Our target was a putrescine-binding periplasmic protein from Pseudomonadota. The site of interest was a patch of helices and loops that mixed hydrophobic, polar and charged residues.

Here is the target sequence: MKRQTGLLAIVTGSLFAGPIAATAEELSIYNWADYFGETTVSDYEAETGTDVTLDYFDSNEVLETKLLTGASGYDVVFPAASNAQREFQAGALHPIDPSRLSNYGNLNPDILTSLDAIPGGRELGVPYTWGTIGLAYNVAMIEERLGTDTITSWDVLFDPEIAGKLADCGIAVLDSPIEMVSVALNYLGADPYSNDREDLDKVRDLYTAVSPSIRYFHNQKASTDLPSGDVCLSVMYSGDAGIAQARAMEAESGVDILYSIPTEGTLMWIDLMAIPVDAKRVDDAYRFLDYMLRPEVIADVSNYVYFANANKAADAFVDEAILTDPGIYPDEATLGRLFPDLSVGAKTLRNRNRLWTSVKSGT

And here is the starting design, a 70-residue minibinder: MKTLTPKESLALLEAMQDKYGEEMDEDGDFKDTTFEVNGRTFNFSADTVREIIKAIRENKLYEFVKKNFA

Co-folded model of the target and the binder:
């Protein structure tokens, strides 16, 4: 009968000495607040014995500023893919090697195809969650003015006749020139990444024609203003629309907020798990990324935070109410109409900012 | 030449895009060019400009700069 070398604890290495001192494994993570499941990190710590330090940031710009020092102090971070593109090109991110991730094959091929729009895009990070920019609306106020409780098109923003019917309740638009110009370009049937003067002039004309119906430009106010009725329609990130719905429910006012991904298509944002260039625990970072690629693990995140995850195998574990919500998990036809949110070059950024300043001054 | 930080590498990328456009056409007739970026001066031969443009198109600017201008 053979004796196991369960003394793998190896302690055997100390035939002459006292006990082998174990060093605690550590991992430093920098994420958005409320972007893990309730037990995601504690379950990892229990399974691996790793001591995780978890810090929070509140914007991609805060994270990017820290990464661009080359000395972030973190092993795992969660940038949007558009920011990660700049940060990677600047040398702030460790290139991801998918062959080091045994669970990489669980990822949704459509999300990976969108990431491939960036040359070497899979080296930026591992897809974590994804979502859209779309139209969130107060159902009763829209039905009163448009005669329907369902919005399916960007026409409600970009057709002056339709948008004009909402002028009294008001439309909120994101103060996000890169994204909002891309959405308008796509609506016009142009390349959403165009820097062509004629295309940009058409975008300016489009926004100018509807500016009397636009109440304000802001990235965050509509999550409060939609449920209160201070606006009736907003362009929103899909995650923020969920906040607006939750606030309507808390108020118990009978207000119903819906989110629509318009049929013309829109941009898709992807949040990544990435490894900073200064990461001290690269092997432990890959272990954590591979843990997050387990279908049941990432599904627990989606079930808690209500964001679509990037893992196809996770569909078996995502709550039916979340998985069937077309604002969270759009169908295949809708996915085919999305374009990835990409970083633009410096000249394009300046041209879009100048255009956007002109648009905002017309209100 | 001192090793570039990520912030300095991003500034060089933006200066190159400004000068040569964001498509970064490798087939242009390039000339010896001087850039001033974050108080540093870069004097690039025409051949070096072409190599940098290629590196930007491949998303490899930082690696190129680290290897060639450390």
């Amino acid at each position: 009968m053979k004796r196991q070398t369960g003394l793998l604890a190896i302690v055997t290495g100390s035939l002459f000495a006292g006990p082998i001192a174990a060093t605690a494994e550590e991992l430093s993570i920098y994420n958005w607040a409320d972007y893990f499941g309730e037990t995601t990190v504690s379950d990892y710590e229990a399974e691996t014995g790793t001591d995780v330090t978890l810090d929070y940031f509140d914007s991609n710009e805060v994270l990017e500023t820290k990464l661009l020092t080359g000395a972030s102090g973190y092993d795992v971070v969660f940038p949007a893919a558009s920011n990660a593109q700049r940060e990677f090109q600047a040398g702030a991110l460790h290139p991801i090697d998918p062959s080091r991730l045994s669970n990489y094959g669980n990822l949704n091929p459509d999300i990976l195809t969108s990431l491939d729009a960036i040359p070497g895009g899979r080296e930026l990070g591992v897809p974590y969650t994804w979502g859209t920019i779309g139209l969130a609306y107060n159902v009763a106020m829209i039905e009163e003015r448009l005669g329907t409780d369902t919005i399916t098109s960007w026409d409600v923003l970009f057709d002056p006749e339709i948008a004009g019917k909402l002028a009294d309740c008001g439309i909120a638009v994101l103060d996000s020139p890169i994204e909002m110009v891309s959405v308008a370009l796509n609506y016009l049937g142009a390349d959403p990444y165009s820097n062509d003067r004629e295309d940009l002039d058409k975008v300016r004309d489009l926004y100018t024609a509807v500016s009397p119906s636009i109440r304000y430009f802001h990235n965050q106010k509509a999550s409060t203003d939609l449920p209160s009725g201070d606006v009736c329609l907003s362009v929103m990130y899909s995650g923020d629309a969920g906040i607006a719905q939750a606030r309507a429910m808390e108020a118990e006012s009978g207000v119903d907020i819906l989110y629509s991904i318009p049929t013309e298509g829109t941009l898709m944002w992807i949040d990544l798990m990435a490894i900073p260039v200064d990461a001290k625990r690269v092997d432990d970072a890959y272990r954590f990324l591979d843990y997050m690629l387990r279908p049941e693990v990432i599904a627990d995140v989606s079930n808690y935070v209500y964001f679509a995850n990037a893992n196809k195998a996770a569909d078996a574990f995502v709550d039916e109410a979340i998985l069937t919500d077309p604002g969270i998990y759009p169908d295949e036809a809708t996915l085919g109409r999305l374009f990835p949110d990409l970083s633009v070059g410096a000249k394009t950024l300046r041209n879009r900012n100048r255009l956007w300043t002109s648009v905002k001054s017309g209100t | 030449m001192k090793t570039l930080t990520p912030k300095e590498s991003l500034a060089l990328l933006e200066a190159m895009q400004d000068k040569y456009g964001e498509e970064m056409d490798e087939d242009g007739d390039f000339k010896d060019t001087t850039f001033e970026v974050n108080g540093r001066t870069f004097n690039f031969s025409a051949d070096t400009v072409r190599e940098i443009i290629k590196a930007i198109r491949e998303n490899k600017l930082y690696e190129f700069v680290k290897k060639n201008f450390a």

Every structure and binding effect here was inferred by computation, and none was measured. The starting design had no reliable placement on the target. Each mutant was made from, and compared with, the best design so far, which I'll call the incumbent.

## Positions 6 and 14

The first mutant combined Pro6 to Lys with Glu14 to Gly, and it came out behind in the prediction. Both changes sat in the binder's first helix. Glycine tends to loosen helices, which may have mattered, but neither design had a trustworthy pose to check.

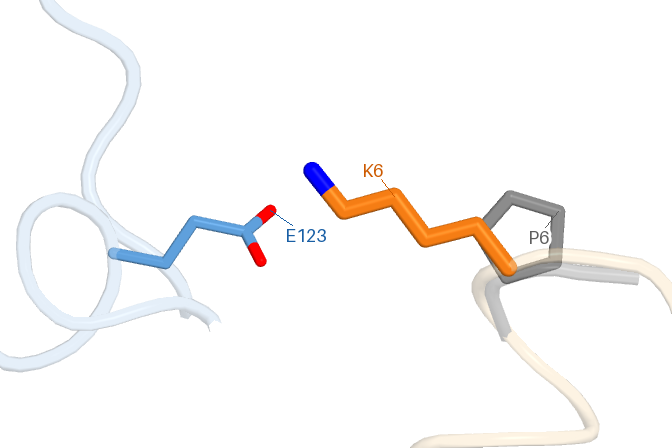
Pro6 to Lys near target Glu123, with the old binder laid onto the new pose; close-ups show old side chains in gray, new ones in orange and target residues in blue. In every panel, a dashed line is a polar contact in that particular model; only those that persist from model to model count as bonds in the text.

## Positions 13 and 62

Leu13 to Ala with Tyr62 to Thr gave a poorer predicted binder. These changes trimmed large side chains from the first and third helices. Lost hydrophobic surface was a possible cause, though the placement remained uncertain.

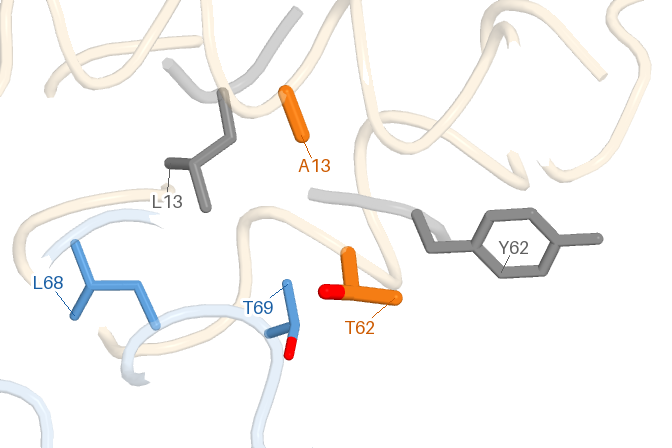
Leu13 to Ala and Tyr62 to Thr with target Leu68 and Thr69, the old binder overlaid on the new pose.

## Positions 14 and 22

Next came Glu14 to Asn and Glu22 to Arg, a pair predicted to destabilize the complex. It removed a negative charge from the first helix and reversed one in the following loop. Without a settled pose, I can't tie either to a target partner.

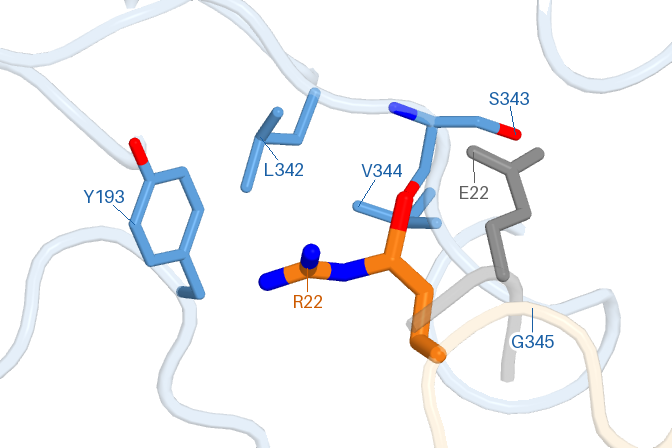
Glu22 to Arg with target Tyr193 and Leu342 through Gly345, the old binder overlaid on the new pose.

## Positions 14 and 22 again

With Glu14 to Arg and Glu22 to Asp, the design was expected to be a weaker binder. This time the helix charge was reversed, while the loop kept its acid on a shorter side chain. Again, no dependable contacts explained the result.

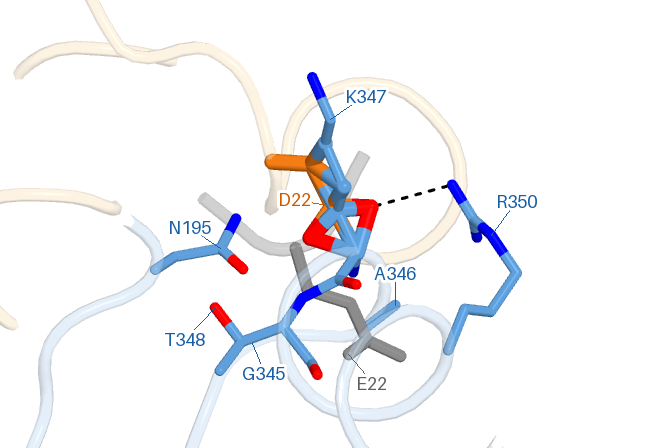
Glu22 to Asp with target Asn195, Gly345 through Thr348 and Arg350, the old binder overlaid on the new pose.

## Positions 18 and 62

Asp18 to Met together with Tyr62 to Phe came out behind in the prediction. The first helix lost an acid and the third a hydroxyl, but the greasier binder still found no convincing placement.

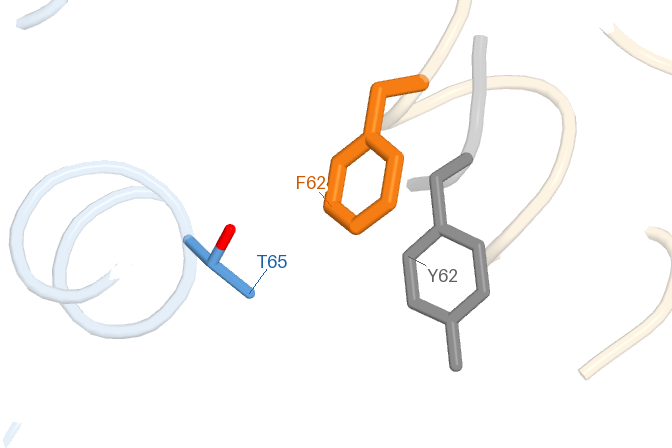
Tyr62 to Phe near target Thr65, the old binder overlaid on the new pose.

## Positions 10 and 62

Leu10 to Lys and Tyr62 to Gly made a poorer predicted binder. Charging a hydrophobic position and putting glycine in a helix could each have unsettled the fold, but the pose was too uncertain to offer an explanation. The starting design remained the incumbent.

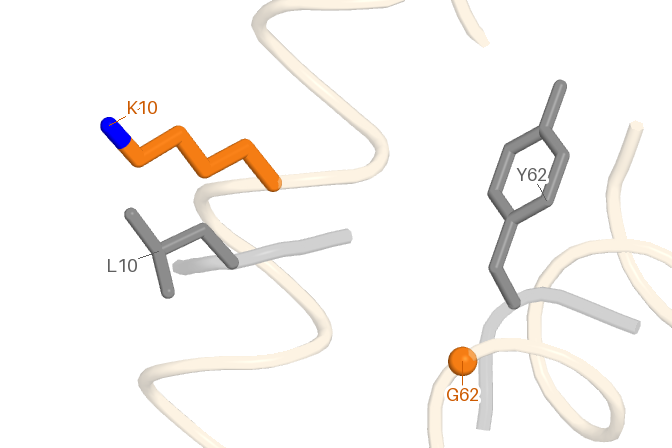
Leu10 to Lys and Tyr62 to Gly, the old binder overlaid on the new pose, with no target residue near enough to draw.

## Position 17

Gln17 to Glu was predicted to stabilize the complex greatly, and this mutant became the incumbent. Now we had a credible pose. From the first helix, Glu17 formed a salt bridge with target Arg86, rested against Gly345 and hydrogen-bonded to the backbone of Ala346. Notice that glutamine and glutamate are nearly the same size. The likely advantage was therefore the negative charge, placed within reach of a positive arginine.

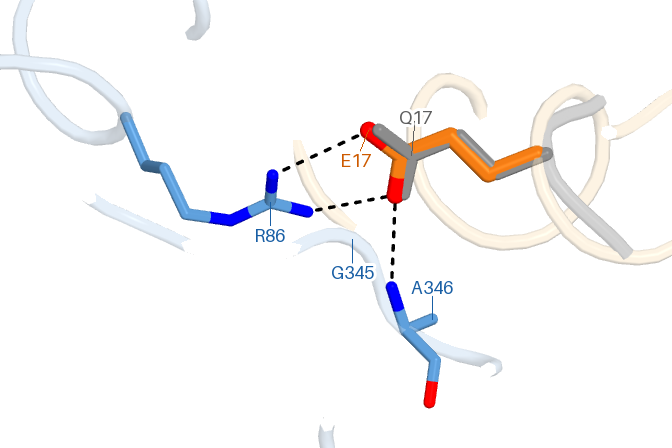
Gln17 to Glu with target Arg86, Gly345 and Ala346.

## Position 60

Lys60 to Met came out far behind in the prediction. This loop lysine had only grazed target Gln89, yet with methionine there the binder lost its defined placement. So faint a contact hardly explains the loss. Perhaps the positive charge mattered, or a hydrophobic side chain suited the loop poorly.

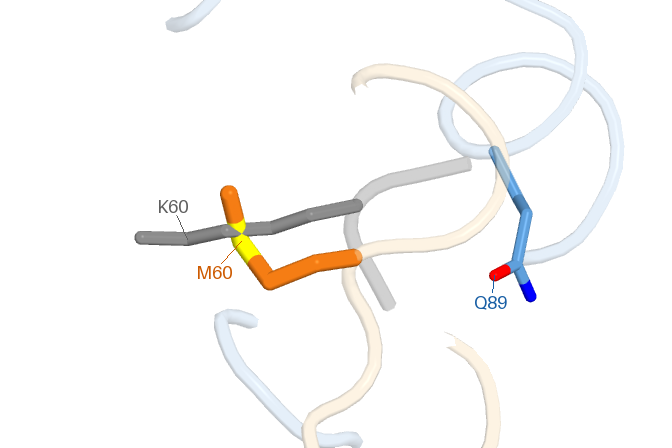
Lys60 to Met near target Gln89, the mutant laid onto the earlier design's pose.

## Positions 9 and 57

The mutant carrying Ser9 to Thr and Arg57 to Lys was expected to be a stronger binder, and both changes were kept. Position 9, in the first helix, lay against target Ala90 before and after, while position 57, in the second, still just brushed Pro119.

The differences appeared elsewhere. Binder Pro6 gained contact with target Ala90, and binder Glu22 reached Gly345 and hydrogen-bonded to the Ala346 backbone, although binder Leu61 stopped packing against Gln89. Threonine's extra methyl may have adjusted the fit, but neither change was tested alone.

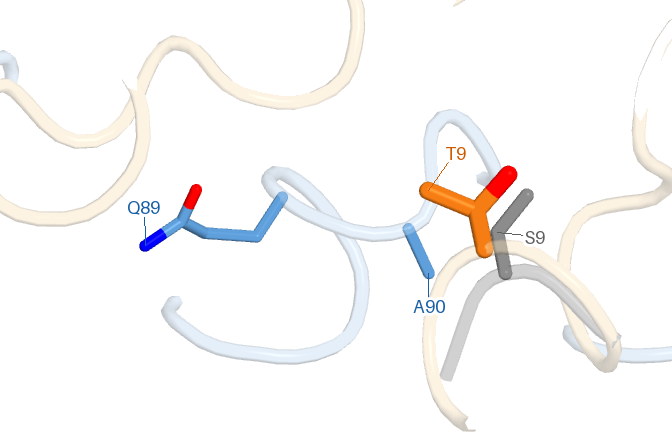
Ser9 to Thr with target Gln89 and Ala90.

## Position 17 again

What about Glu17 to Asp? It was a far poorer predicted binder. Aspartate still touched target Gly345, but the Arg86 salt bridge and the Ala346 hydrogen bond were gone. Binder Glu22 also lost its bonds to the target backbone at Ala346 and Lys347, and binder Leu61 its backbone bond to Gln89. Since aspartate is one methylene shorter, I infer that this position needed reach as well as charge.

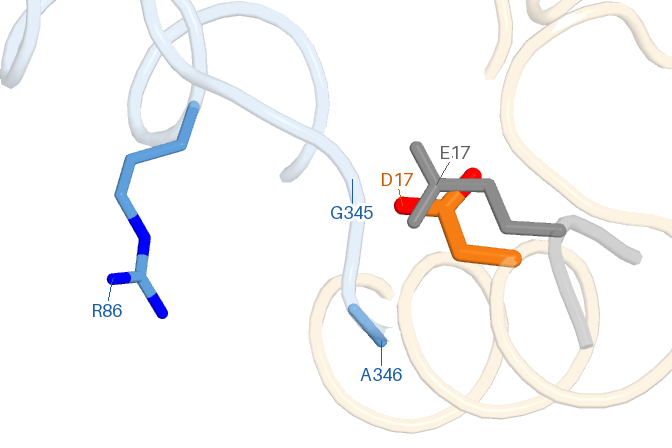
Glu17 to Asp with target Arg86, Gly345 and Ala346.

## Position 59

Asn59 to Asp was predicted to destabilize the complex severely. The loop asparagine had nestled against target Gln89 and Pro119, hydrogen-bonding to the former and to the backbone of the latter. With aspartate, no reliable pose survived. Asparagine can donate hydrogen bonds, whereas charged aspartate only accepts them, so it was probably a poor partner for the proline's carbonyl.

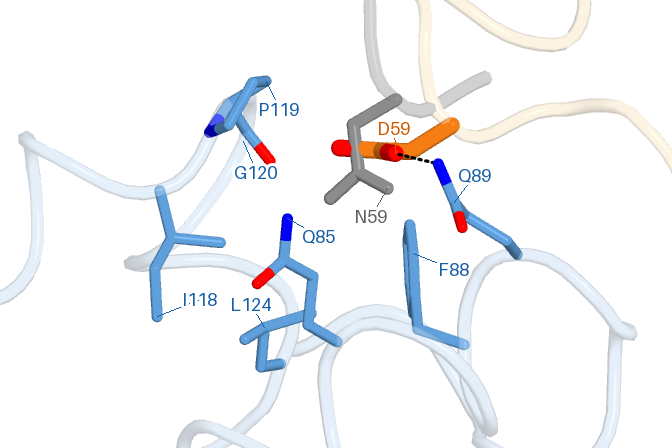
Asn59 to Asp amid target residues including Gln85, Phe88, Gln89, Ile118 and Pro119.

## Positions 6 and 56

In the prediction, Pro6 to Met with Ile56 to Met came out behind. Met6 kept the proline's contacts with target Leu68, Gly70, Ala90 and Ala92 and added Gly91. Position 56, in the second helix, kept its backbone bond to Gln89. However, binder Lys7 lost its backbone bond to target Leu68, Leu10 lost its packing there, and binder Tyr62 traded target Pro95 for Ala90. A longer side chain may have displaced its neighbours, though we can't say which change was responsible.

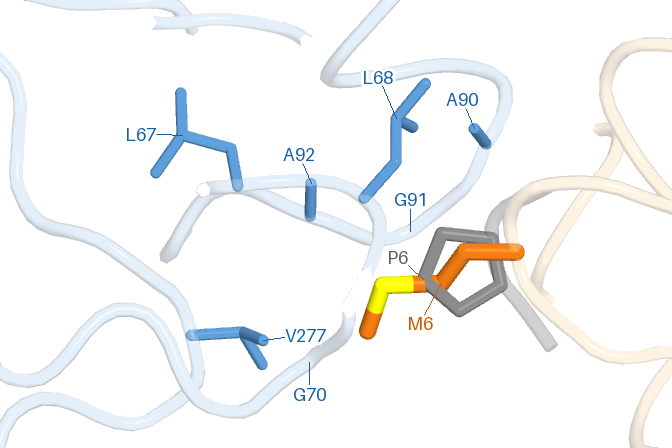
Pro6 to Met with target residues including Leu68, Gly70 and Ala90 through Ala92.

## Positions 7 and 55

Lys7 to Ile plus Ala55 to His was expected to be a much weaker binder. Ile7 preserved the backbone bond to target Leu68 and added packing against it. In the second helix, Ala55 had skimmed target Gln89, while histidine made no lasting contact. Farther away, binder Glu17 and Glu22 both left Gly345, and Glu17 lost its bond to Ala346. Those losses plausibly outweighed the local gain, and either change could have caused them.

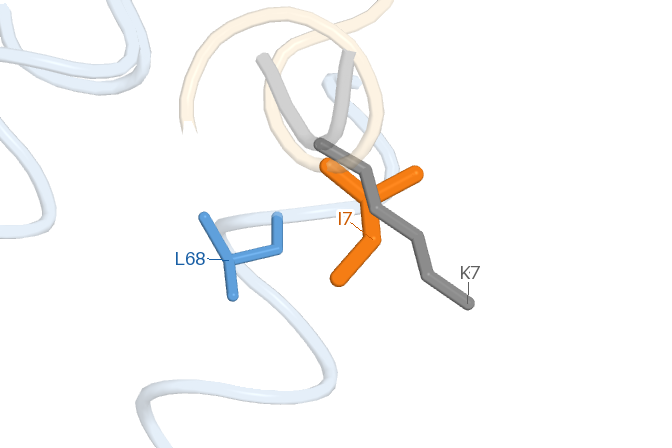
Lys7 to Ile beside target Leu68.

## Position 61

Leu61 to Asn fell far behind in the prediction. The leucine, in the third helix, had bonded to target Gln89 through its own backbone. Asparagine instead lay against Gln89 and bonded to that residue's backbone. Meanwhile binder Leu10 moved from target Arg86 to Ala90, and Glu17 and Glu22 lost touch with target Gly345. The polar replacement may have shifted how the whole binder sat.

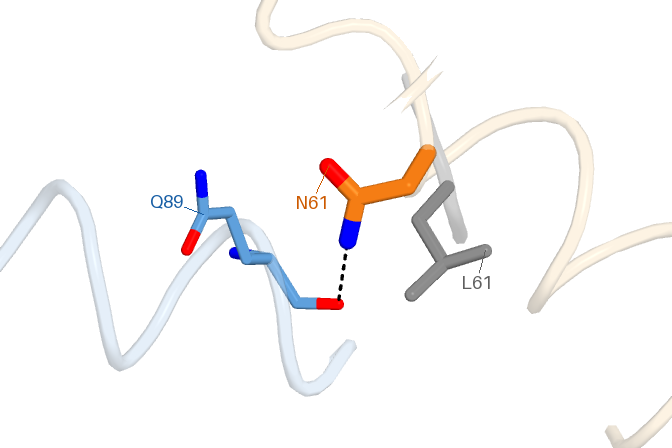
Leu61 to Asn beside target Gln89.

## Positions 15 and 68

Ala15 to Phe with Asn68 to Glu produced a better predicted binder, which became the incumbent. Neither position, in the binder's first and third helices respectively, made steady contact with the target before or after. Yet binder Lys60 gained a salt bridge to target Glu123 and a backbone bond to Gln89, and binder Leu61 again packed against Gln89. The benefit was presumably indirect, and I can't assign it to either change.

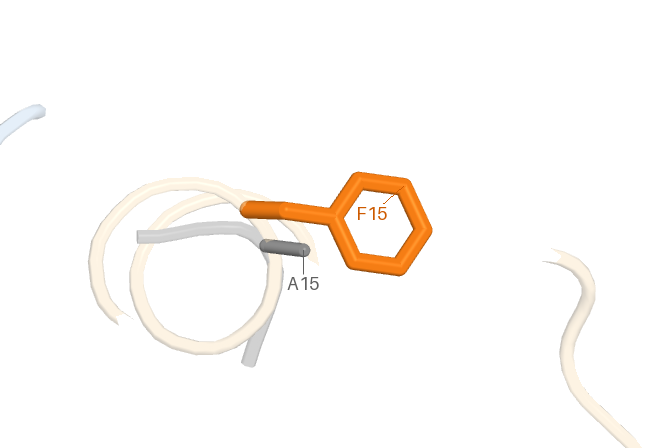
Ala15 to Phe, with no target residue near enough to draw.

## What the predictions favored

That mutant was the best overall, far ahead of the start in the prediction and with a confidently modelled interface. It carried Ser9 to Thr, Ala15 to Phe, Gln17 to Glu, Arg57 to Lys and Asn68 to Glu.

Here is its sequence: MKTLTPKETLALLEFMEDKYGEEMDEDGDFKDTTFEVNGRTFNFSADTVREIIKAIKENKLYEFVKKEFA

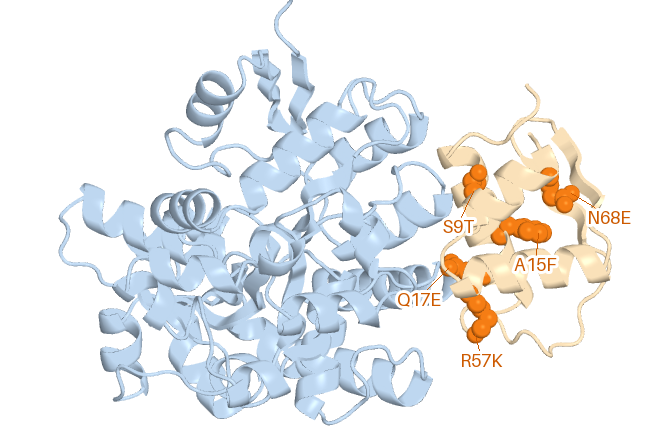
The whole final complex, with the target pale blue, the binder pale orange and side chains that differ from the start as orange spheres.

So what did this target want? Most clearly, the predictions favored glutamate at binder position 17, charged and long enough to reach target Arg86. Other binder acids surrounded it: Glu14 also paired with Arg86, Asp18 paired with Arg350, and Glu22 hydrogen-bonded along the target backbone from Ala346 to Thr348. Earlier in the first helix, Pro6, Thr9, Leu10 and Leu13 supplied largely nonpolar packing around target Leu68, Arg86 and Ala90. These supporting positions were never changed alone, so their preferences are less certain.

The other focus was target Gln89, held by the binder's Asn59 side chain and the backbones of residues 56 and 60 through 62. Here the predictions favored a neutral amide at 59, lysine at 60 facing target Glu123, and leucine at 61, with the Tyr62 ring against target Phe88 and Pro95.

They argued against shortening or neutralizing the acid at 17, putting an acid at 59, making 60 hydrophobic or making 61 polar, and against extra local packing that came at the expense of contacts elsewhere.